The target is Profilin-P from Physarum polycephalum, with the sequence: SWQTYVDEQLVGTGQLDGAIIIGLDGNSWASKNLTLKAGEGQAIAALFKTPANVFASGITINGIKYMGIKGDSRSIYGKKGATGVATVITGQCILIGYYNEKQQPGNAALVVEKLADYLIENGY

The starting antibody Fv, its heavy (H:) and light (L:) chains each numbered sequentially, is: VH: QVQLVQSGAEVKKPGASVKVSCKASGYFTYRQALHWVRQAPGQGLEWMGYIRPYDSLKKYNEKFRGKATMTSDTSASTAYMELSSLRSDDTAVYYCARLAPGSFALEYWGQGTTVTVSS VL: DIVMTQSPSTLSASVGDRVTITCKASQDIDDHLAWYQQKPGKAPKLLISDATTLRSGVPSRFSGSGSGTEFTLTISSLQPDDFATYFCQQYYKAPRTFGQGTKLEIK

Co-folded model of the target and the binder:
């Protein structure tokens, strides 16, 4: 199930403090320790249509604006101090991982990217 | 809301090729993959692979590599599958299919295109 | 490739019966299994995803259970409309593979 992916392959790795999977319409499919404010899911999905906008507007998750540090057709990363977010789009969903100051940004991003690779490999 | 409409039945001779089309109606994001599944007469279903129109990412079931070529035309919301060097055992119904939001399973299916290869 | 084996190949039952169809995977596929119903001349219809999740619009008499390598589709009270062939499919690892099918005949 989608909740199992969040629980075991995202948060359960220890590399993410919270995670959420949303559809391309912006609606949540599963989450743990991370919620989106109204409209944020749709805004994140819209960023993937023009990823370079993240460098100007940032990416807002749970009311927190993260400064864009990567924005391409597959992945958008944001940072705020020692915390940050890694987001990766697939054909039908967007994976979103949050890491705190005790976690390594590179490891957090790898965890999200690895799950995305698995989904894409299976035609997602 | 989501409909996949496939091209009509084809009758071909061995050695020929055929190109099946699958047009999506309704509004899709160009990021959604289109899967192809075949069913030989009286037989089970076989997953052939998928194409993602956004970046033309393709994954073939190795059984069909070299036999099937998947392409897409994003402006026409249409995916294609070409079968080459047809043999009688390529006779089958060919379906296109897509995943629904929130589903990892194939939920939306085209009506199927019957390809008959007669010697 | 992950081999999906269904049993039985053909099943005869009466309206009102409780029917079970099993599907065995050649390796652990977690819960990444779907059940499809197919009537003659029609495309498959998705009944159940993720082993147990009933799809919208599918009658509640259908249920799925299992995880790992063994899975069961159950029809709690067979109706005339349930005459069809049933397939399981795994989507744990590409290529996606289907079981060989179970033809359910109402008698």

All structures, and all verdicts on whether a mutation raises, lowers or preserves binding, are computed rather than measured.

Round 1 tries H:R31S+H:H35N+H:R52I+H:A100Q, which probably weakens predicted affinity for the target. Two arginines leave the heavy-chain loops, but neither this variant nor the starting design can be placed reliably on the target, so contacts offer no explanation. The starting design remains the parent sequence, the one on which new mutations are made.

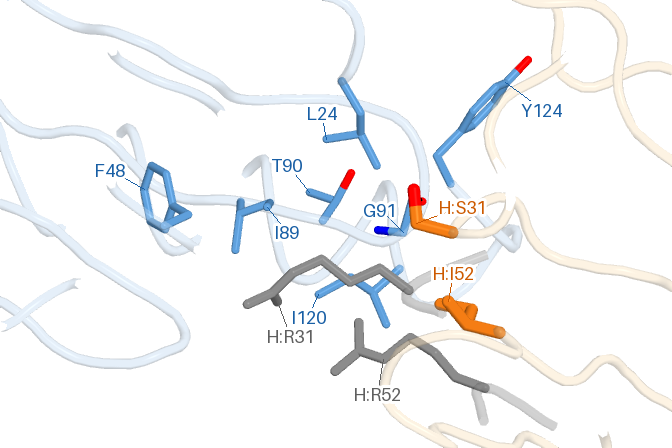
H:R31S and H:R52I are shown with target L24, F48, I89, I120 and Y124, with old side chains gray, new ones orange and target residues blue. Throughout, dashed lines are the polar contacts of just the one model drawn; a bond that most other predictions lack is treated as absent in the text.

In round 2, the H:R52H+H:P101D+H:G102P variant is compared with the parent sequence, and its predicted binding is judged probably worse. Proline replaces a flexible glycine in CDR-H3 and may restrict the loop, though the binding geometry is too uncertain to tell.

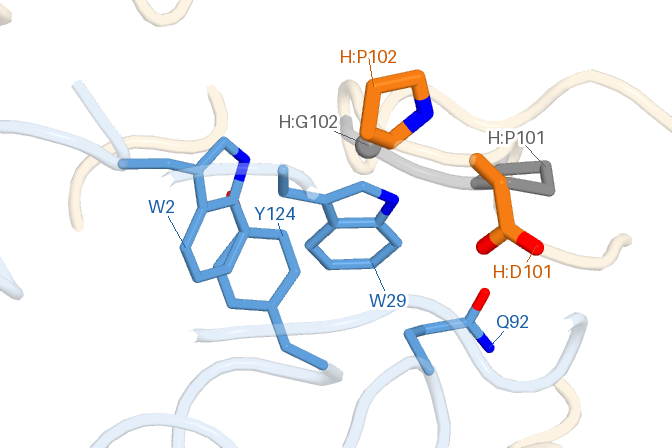
H:G102P and H:P101D are shown with target W2, W29, Q92 and Y124.

Once H:R31Y+H:P101D+H:G102K+L:R96W is in the sequence, in round 3, computed affinity is about unchanged. Rearranging charge across three loops yields no settled binding mode, and the mutations are set aside.

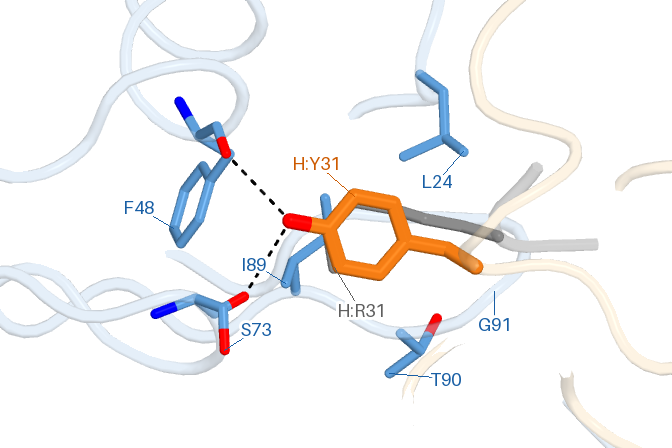
H:R31Y is shown with target L24, F48, S73 and I89.

The round 4 binder, with H:L99M+L:Y91L, is predicted, with some doubt, to bind less avidly than the parent sequence. Both mutations reshape hydrophobic side chains in the third CDRs, but no dependable contacts are available to interpret.

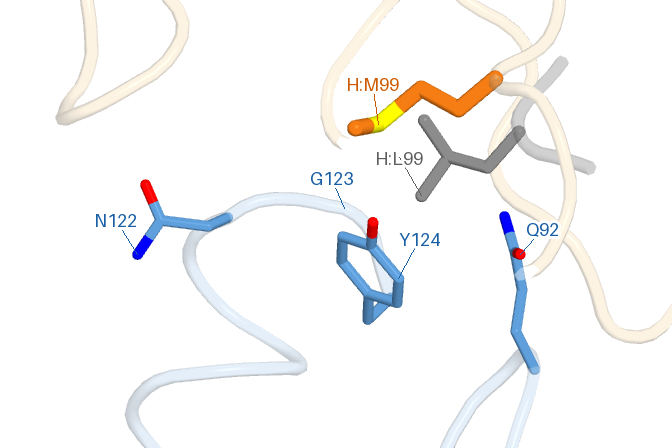
H:L99M is shown with target Q92, N122, G123 and Y124.

With H:T29V+L:Y92D, in round 5, the binder is expected to bind about as tightly as before. Removing a hydroxyl from CDR-H1 and adding an acid to CDR-L3 leaves its position on the target unresolved, and the parent sequence stands.

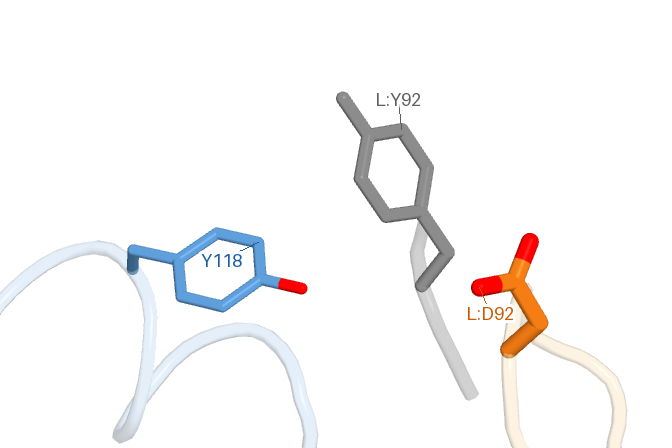
L:Y92D is shown with target Y118.

Under H:Y54H+H:A100S+H:F104I+L:D30Q, in round 6, modelled affinity holds roughly steady, and nothing is kept. Since the complex is still undefined, this says little about whether the two replaced aromatic residues would matter in a formed interface.

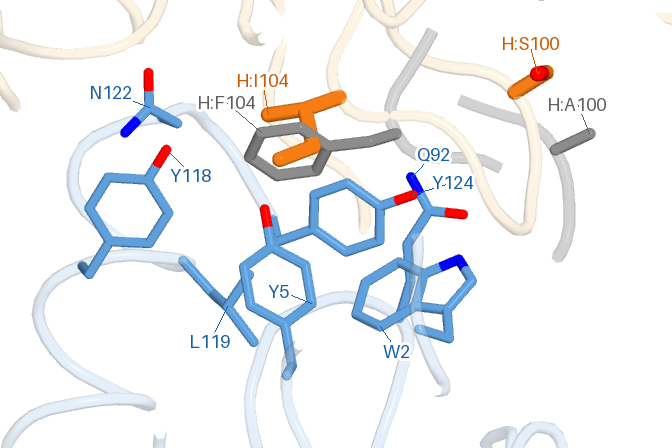
H:F104I and H:A100S are shown with target Q92, L119, N122 and Y124.

Round 7 tries H:R52H+H:G102K, which greatly improves predicted affinity and gives the new parent sequence. A defined complex appears. H:H52 lightly brushes I120, G123 and Y124 at the target's C-terminus, while H:K102 rests against target W29 and hydrogen-bonds through its backbone to target W2 and Y124. Lysine's methylene chain plausibly suits the flat indole, and a compact histidine may fit the terminus better than arginine. Each mutation appears without benefit in other company in rounds 2 and 3, so the credit belongs to the pair.

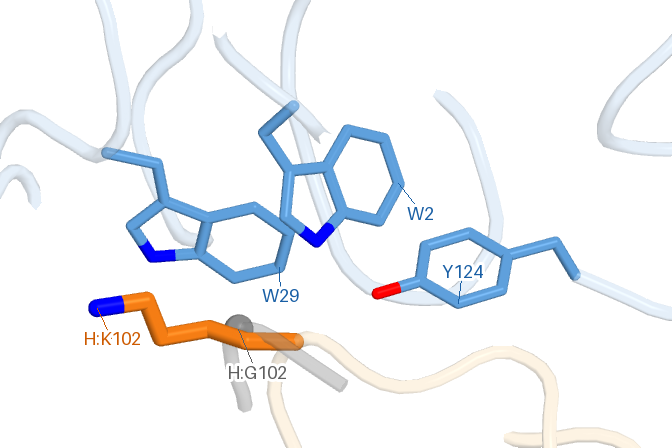
H:G102K is shown with target W2, W29 and Y124.

In round 8, the L:R96Y variant is set against this parent sequence, and its computed binding is judged worse. The arginine hydrogen-bonds to the backbone of target N122, and tyrosine still bonds to that residue. Elsewhere, however, H:H35 releases target G123 and H:K59 loses its salt bridge with target E121. These losses seem to outweigh new bonds from H:Y27 to target K49 and from H:Q32 to target G91.

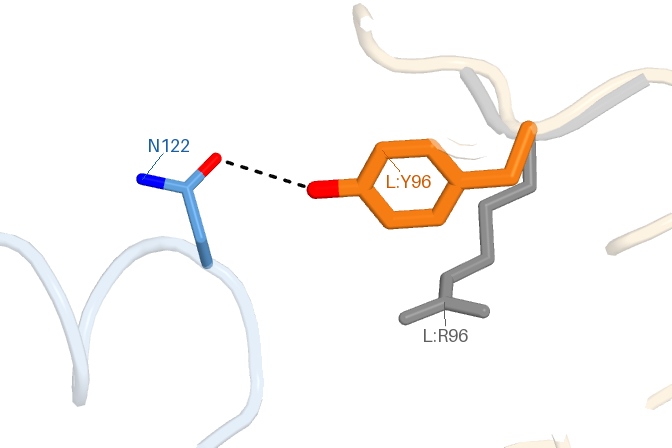
L:R96Y is shown with target N122, the old binder superimposed on the new pose.

Once H:H35S is introduced, in round 9, predicted affinity is essentially unchanged. The short serine gives up histidine's packing and hydrogen bond at target G123, but H:H52 now bonds to that backbone, and H:R31 trades target I89 for Q92. Neighbours apparently compensate. The parent sequence keeps its histidine.

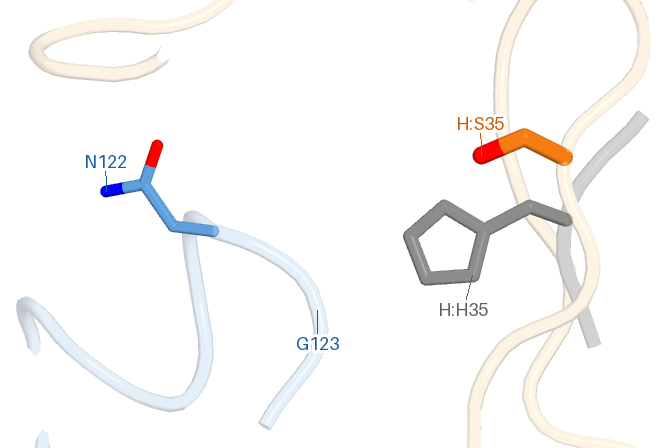
H:H35S is shown with target N122 and G123.

The round 10 binder, with H:F28Y+H:P101D+L:H32D+L:R96Y, is predicted to bind far more avidly than the parent sequence, and replaces it. Where phenylalanine has no lasting contact, H:Y28 lies against target L24, A45 and K49. H:D101 turns proline's glancing approach to target Q92 into a hydrogen bond, as suits a carboxylate near an amide, and also meets target W29. L:D32 drops faint contacts with target Y5 and Y118, and L:Y96 bonds to target N122. Because L:R96Y alone is unfavorable, the heavy-chain contacts are the likelier source of the gain, although neither mutation there is isolated.

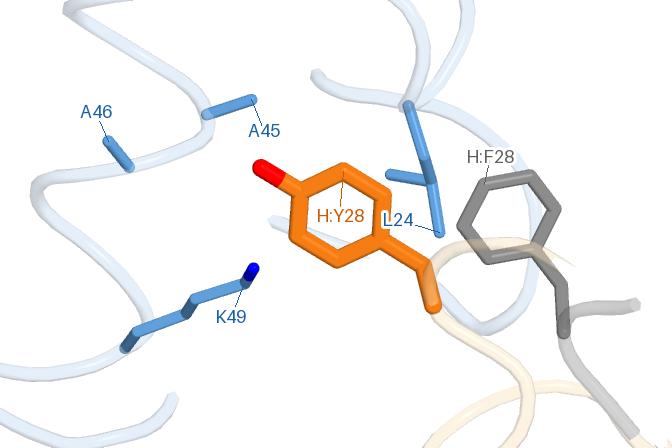
H:F28Y is shown with target L24, A45, A46 and K49.

Round 11 tries H:H52R+H:K102G+L:A94I, which greatly weakens predicted affinity. H:R52 keeps its hold on target I120 but lacks histidine's packing against Y124. H:G102 keeps the backbone hydrogen bonds but has no side chain to lay on target W29. L:I94, like the alanine, makes no persistent contact, though its influence cannot be excluded. Together with round 7, this suggests that packing against the target's aromatic rings adds something that the hydrogen bonds alone do not supply.

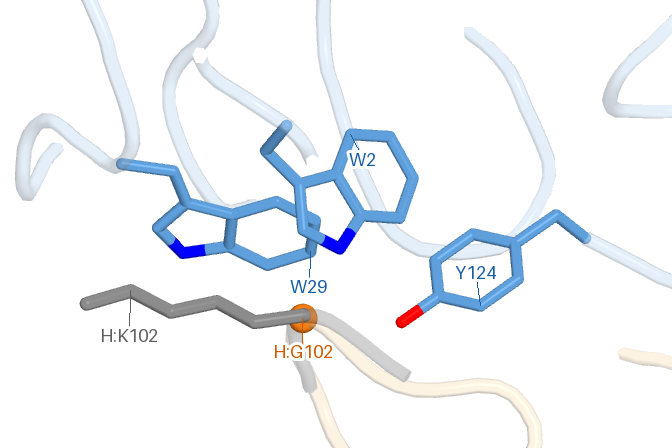
H:K102G is shown with target W2, W29 and Y124.

In round 12, the H:Y50Q+H:H52E+H:R98H variant is weighed against the parent sequence, and its modelled binding is judged far worse. In the parent sequence, H:Y50 bonds to the backbone of target I120 and E121 and covers N122 and G123, H:H52 engages target I120 and Y124, and H:R98 leans on target Q92. The variant has no reliable placement at all. Losing two rings and bringing an acid near target E121 and the terminal carboxylate are plausible causes.

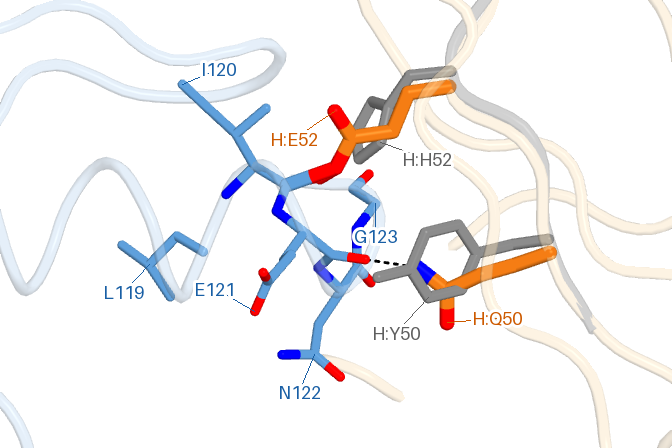
H:Y50Q and H:H52E are shown with target L119 through G123, the old binder superimposed on the new pose.

Once H:Q32H+H:L99Q+H:F104D is in place, in round 13, expected affinity is much lower, and the binding mode again becomes uncertain. In the parent sequence H:Q32 only grazes the target, but H:L99 presses on target Y124, and H:F104 on target L119, N122 and Y124. Polar replacements probably dismantle this largely hydrophobic cluster, and aspartate is especially costly to bury.

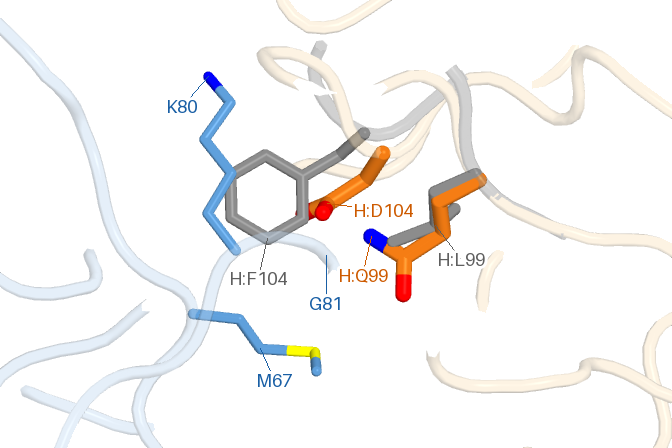
H:F104D and H:L99Q are shown with target M67, K80 and G81, the old binder superimposed on the new pose.

The round 14 binder, with H:K59R, is predicted to bind about as avidly as the parent sequence. Either basic side chain can donate the hydrogen bond to the backbone of target E121, and a lost contact between H:Y27 and target D25 has no evident cost. Lysine stays.

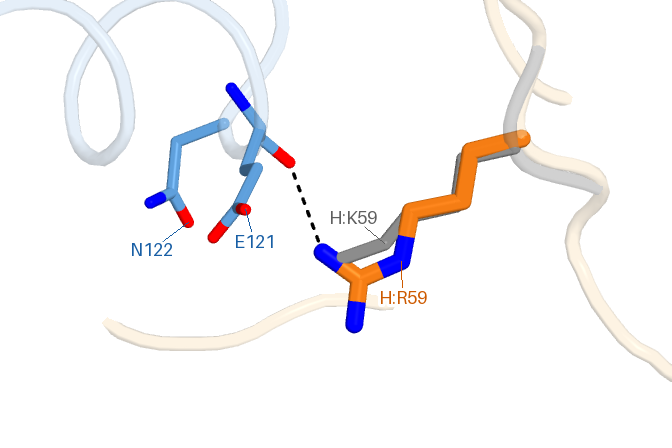
H:K59R is shown with target E121 and N122.

With L:A94L, in round 15, the binder is expected to bind slightly more tightly, and the mutation joins the parent sequence. Leucine just reaches target E121 and N122, which alanine does not. H:H35 and H:Y50 add packing on target G123 and E121 respectively, and H:Y27 bonds to the backbone of target L24, while H:K59 and L:Y96 lose hydrogen bonds. The small gain may reflect this exchange. It does not establish that any larger residue helps, since isoleucine makes no steady contact here in round 11.

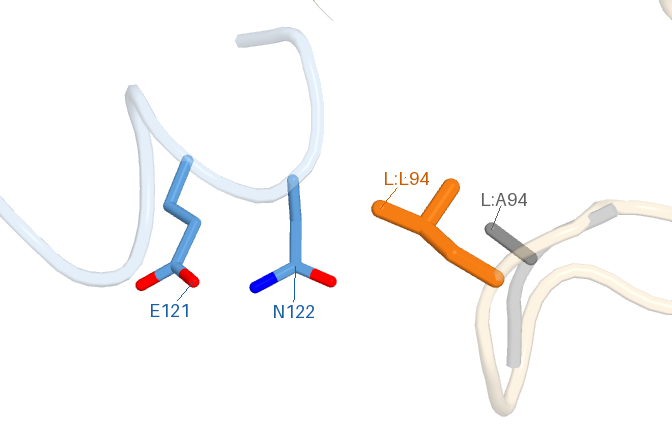
L:A94L is shown with target E121 and N122.

Under H:Y28L+H:R31Y+H:Y54S, in round 16, computed affinity goes down. H:L28 loses tyrosine's contacts with target L24, A45 and K49, H:S54 falls short of target S73, and H:Y27 comes away from target L24 and D25. H:Y31 preserves arginine's bond to the backbone of target S73 and packs more broadly, but apparently cannot make up for the lost aromatic contacts.

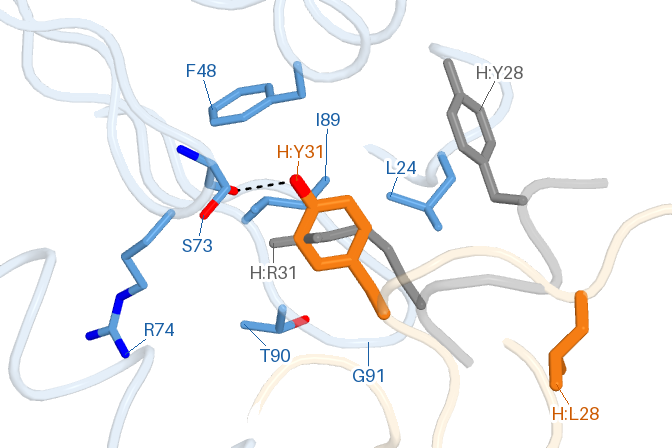
H:R31Y and H:Y28L are shown with target L24, F48, S73, I89 and G91.

Round 17 tries H:L34I+H:P53L+H:L57I, which improves predicted affinity and is carried into the parent sequence. H:I57 settles against target I120, which leucine only skims, a natural pairing of aliphatic side chains. H:I34 and H:L53 make no lasting target contact but may adjust the loops, as H:R31 gains packing on target G91 and H:A33 on target G123, while H:Y27 loses its bond to target L24. The three contributions cannot be separated.

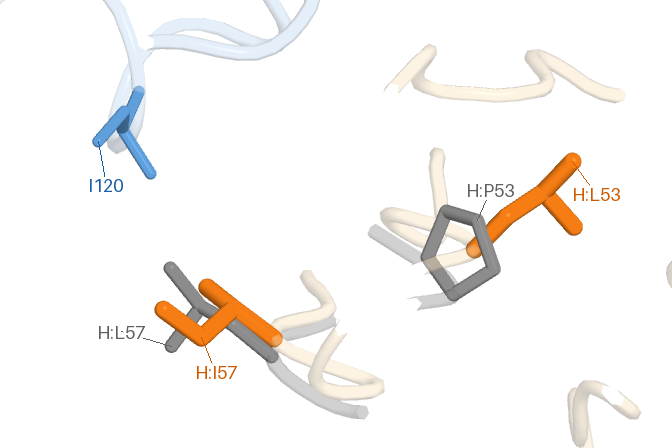
H:L57I and H:P53L are shown with target I120.

In round 18, the H:Y28L+H:R31Y+H:H52Q+L:Y96W variant is compared with the parent sequence, and its predicted binding is judged far worse. This time H:L28 retains the tyrosine's packing, and H:Y31 extends to target F48. However, H:Q52 loses the bond to the backbone of target I120 and the contact with Y124, and L:W96 merely brushes target N122 instead of bonding to it. H:Y27 also leaves target L24 and D25, and H:D101 comes close to the like charge of target D25. A looser grip on the C-terminus is a likely contributor, but no single mutation can be blamed.

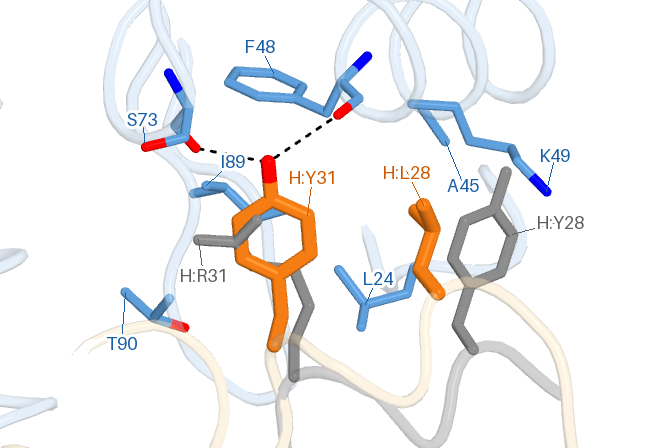
H:R31Y and H:Y28L are shown with target L24, A45, F48, K49, S73 and I89.

The best design overall is that of round 17, predicted to bind far better than the start. It carries H:F28Y+H:L34I+H:R52H+H:P53L+H:L57I+H:P101D+H:G102K+L:H32D+L:A94L+L:R96Y, and its sequence is: VH: QVQLVQSGAEVKKPGASVKVSCKASGYYTYRQAIHWVRQAPGQGLEWMGYIHLYDSIKKYNEKFRGKATMTSDTSASTAYMELSSLRSDDTAVYYCARLADKSFALEYWGQGTTVTVSS VL: DIVMTQSPSTLSASVGDRVTITCKASQDIDDDLAWYQQKPGKAPKLLISDATTLRSGVPSRFSGSGSGTEFTLTISSLQPDDFATYFCQQYYKLPYTFGQGTKLEIK

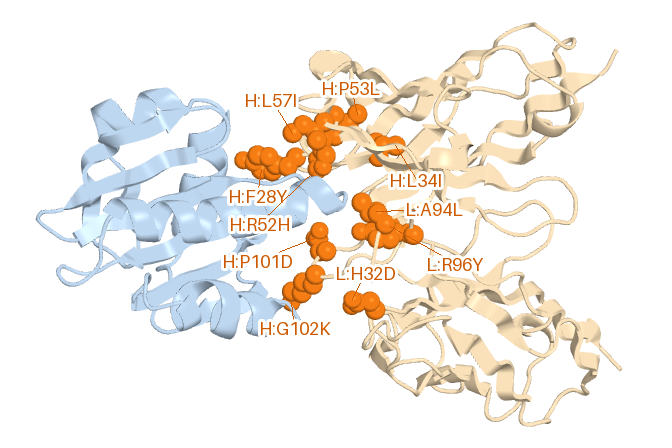
The whole final complex is shown with the target pale blue, the binder pale orange and the side chains that differ from the start as orange spheres.

The predictions favor a binder that encloses the target's C-terminal stretch, L119 to Y124, mainly with its heavy chain. Rings that can also hydrogen-bond, at H:Y50, H:H52 and L:Y96, meet the exposed backbone where the helix ends, although L:Y96 is favored only in combination with other mutations. Hydrophobic side chains at H:I57, H:L99 and H:F104 together cover target L119, I120 and Y124. Beside this core, the CDR-H3 backbone bonds to target Q92 and Y124, with a hydrogen-bond acceptor at H:D101 for target Q92 and a long side chain at H:K102 for target W29. The aromatic H:Y27 and H:Y28 extend the interface over target L24, D25, A45 and K49.

Serine at H:35 and arginine at H:59 are tolerated, and leucine at L:94 brings a slight predicted gain. Judging from mutations made in groups, the changes to avoid are polar residues at H:99 and H:104, loss of the rings at H:28, H:50 and H:54, arginine, glutamate or glutamine at H:52, and glycine or proline at H:102.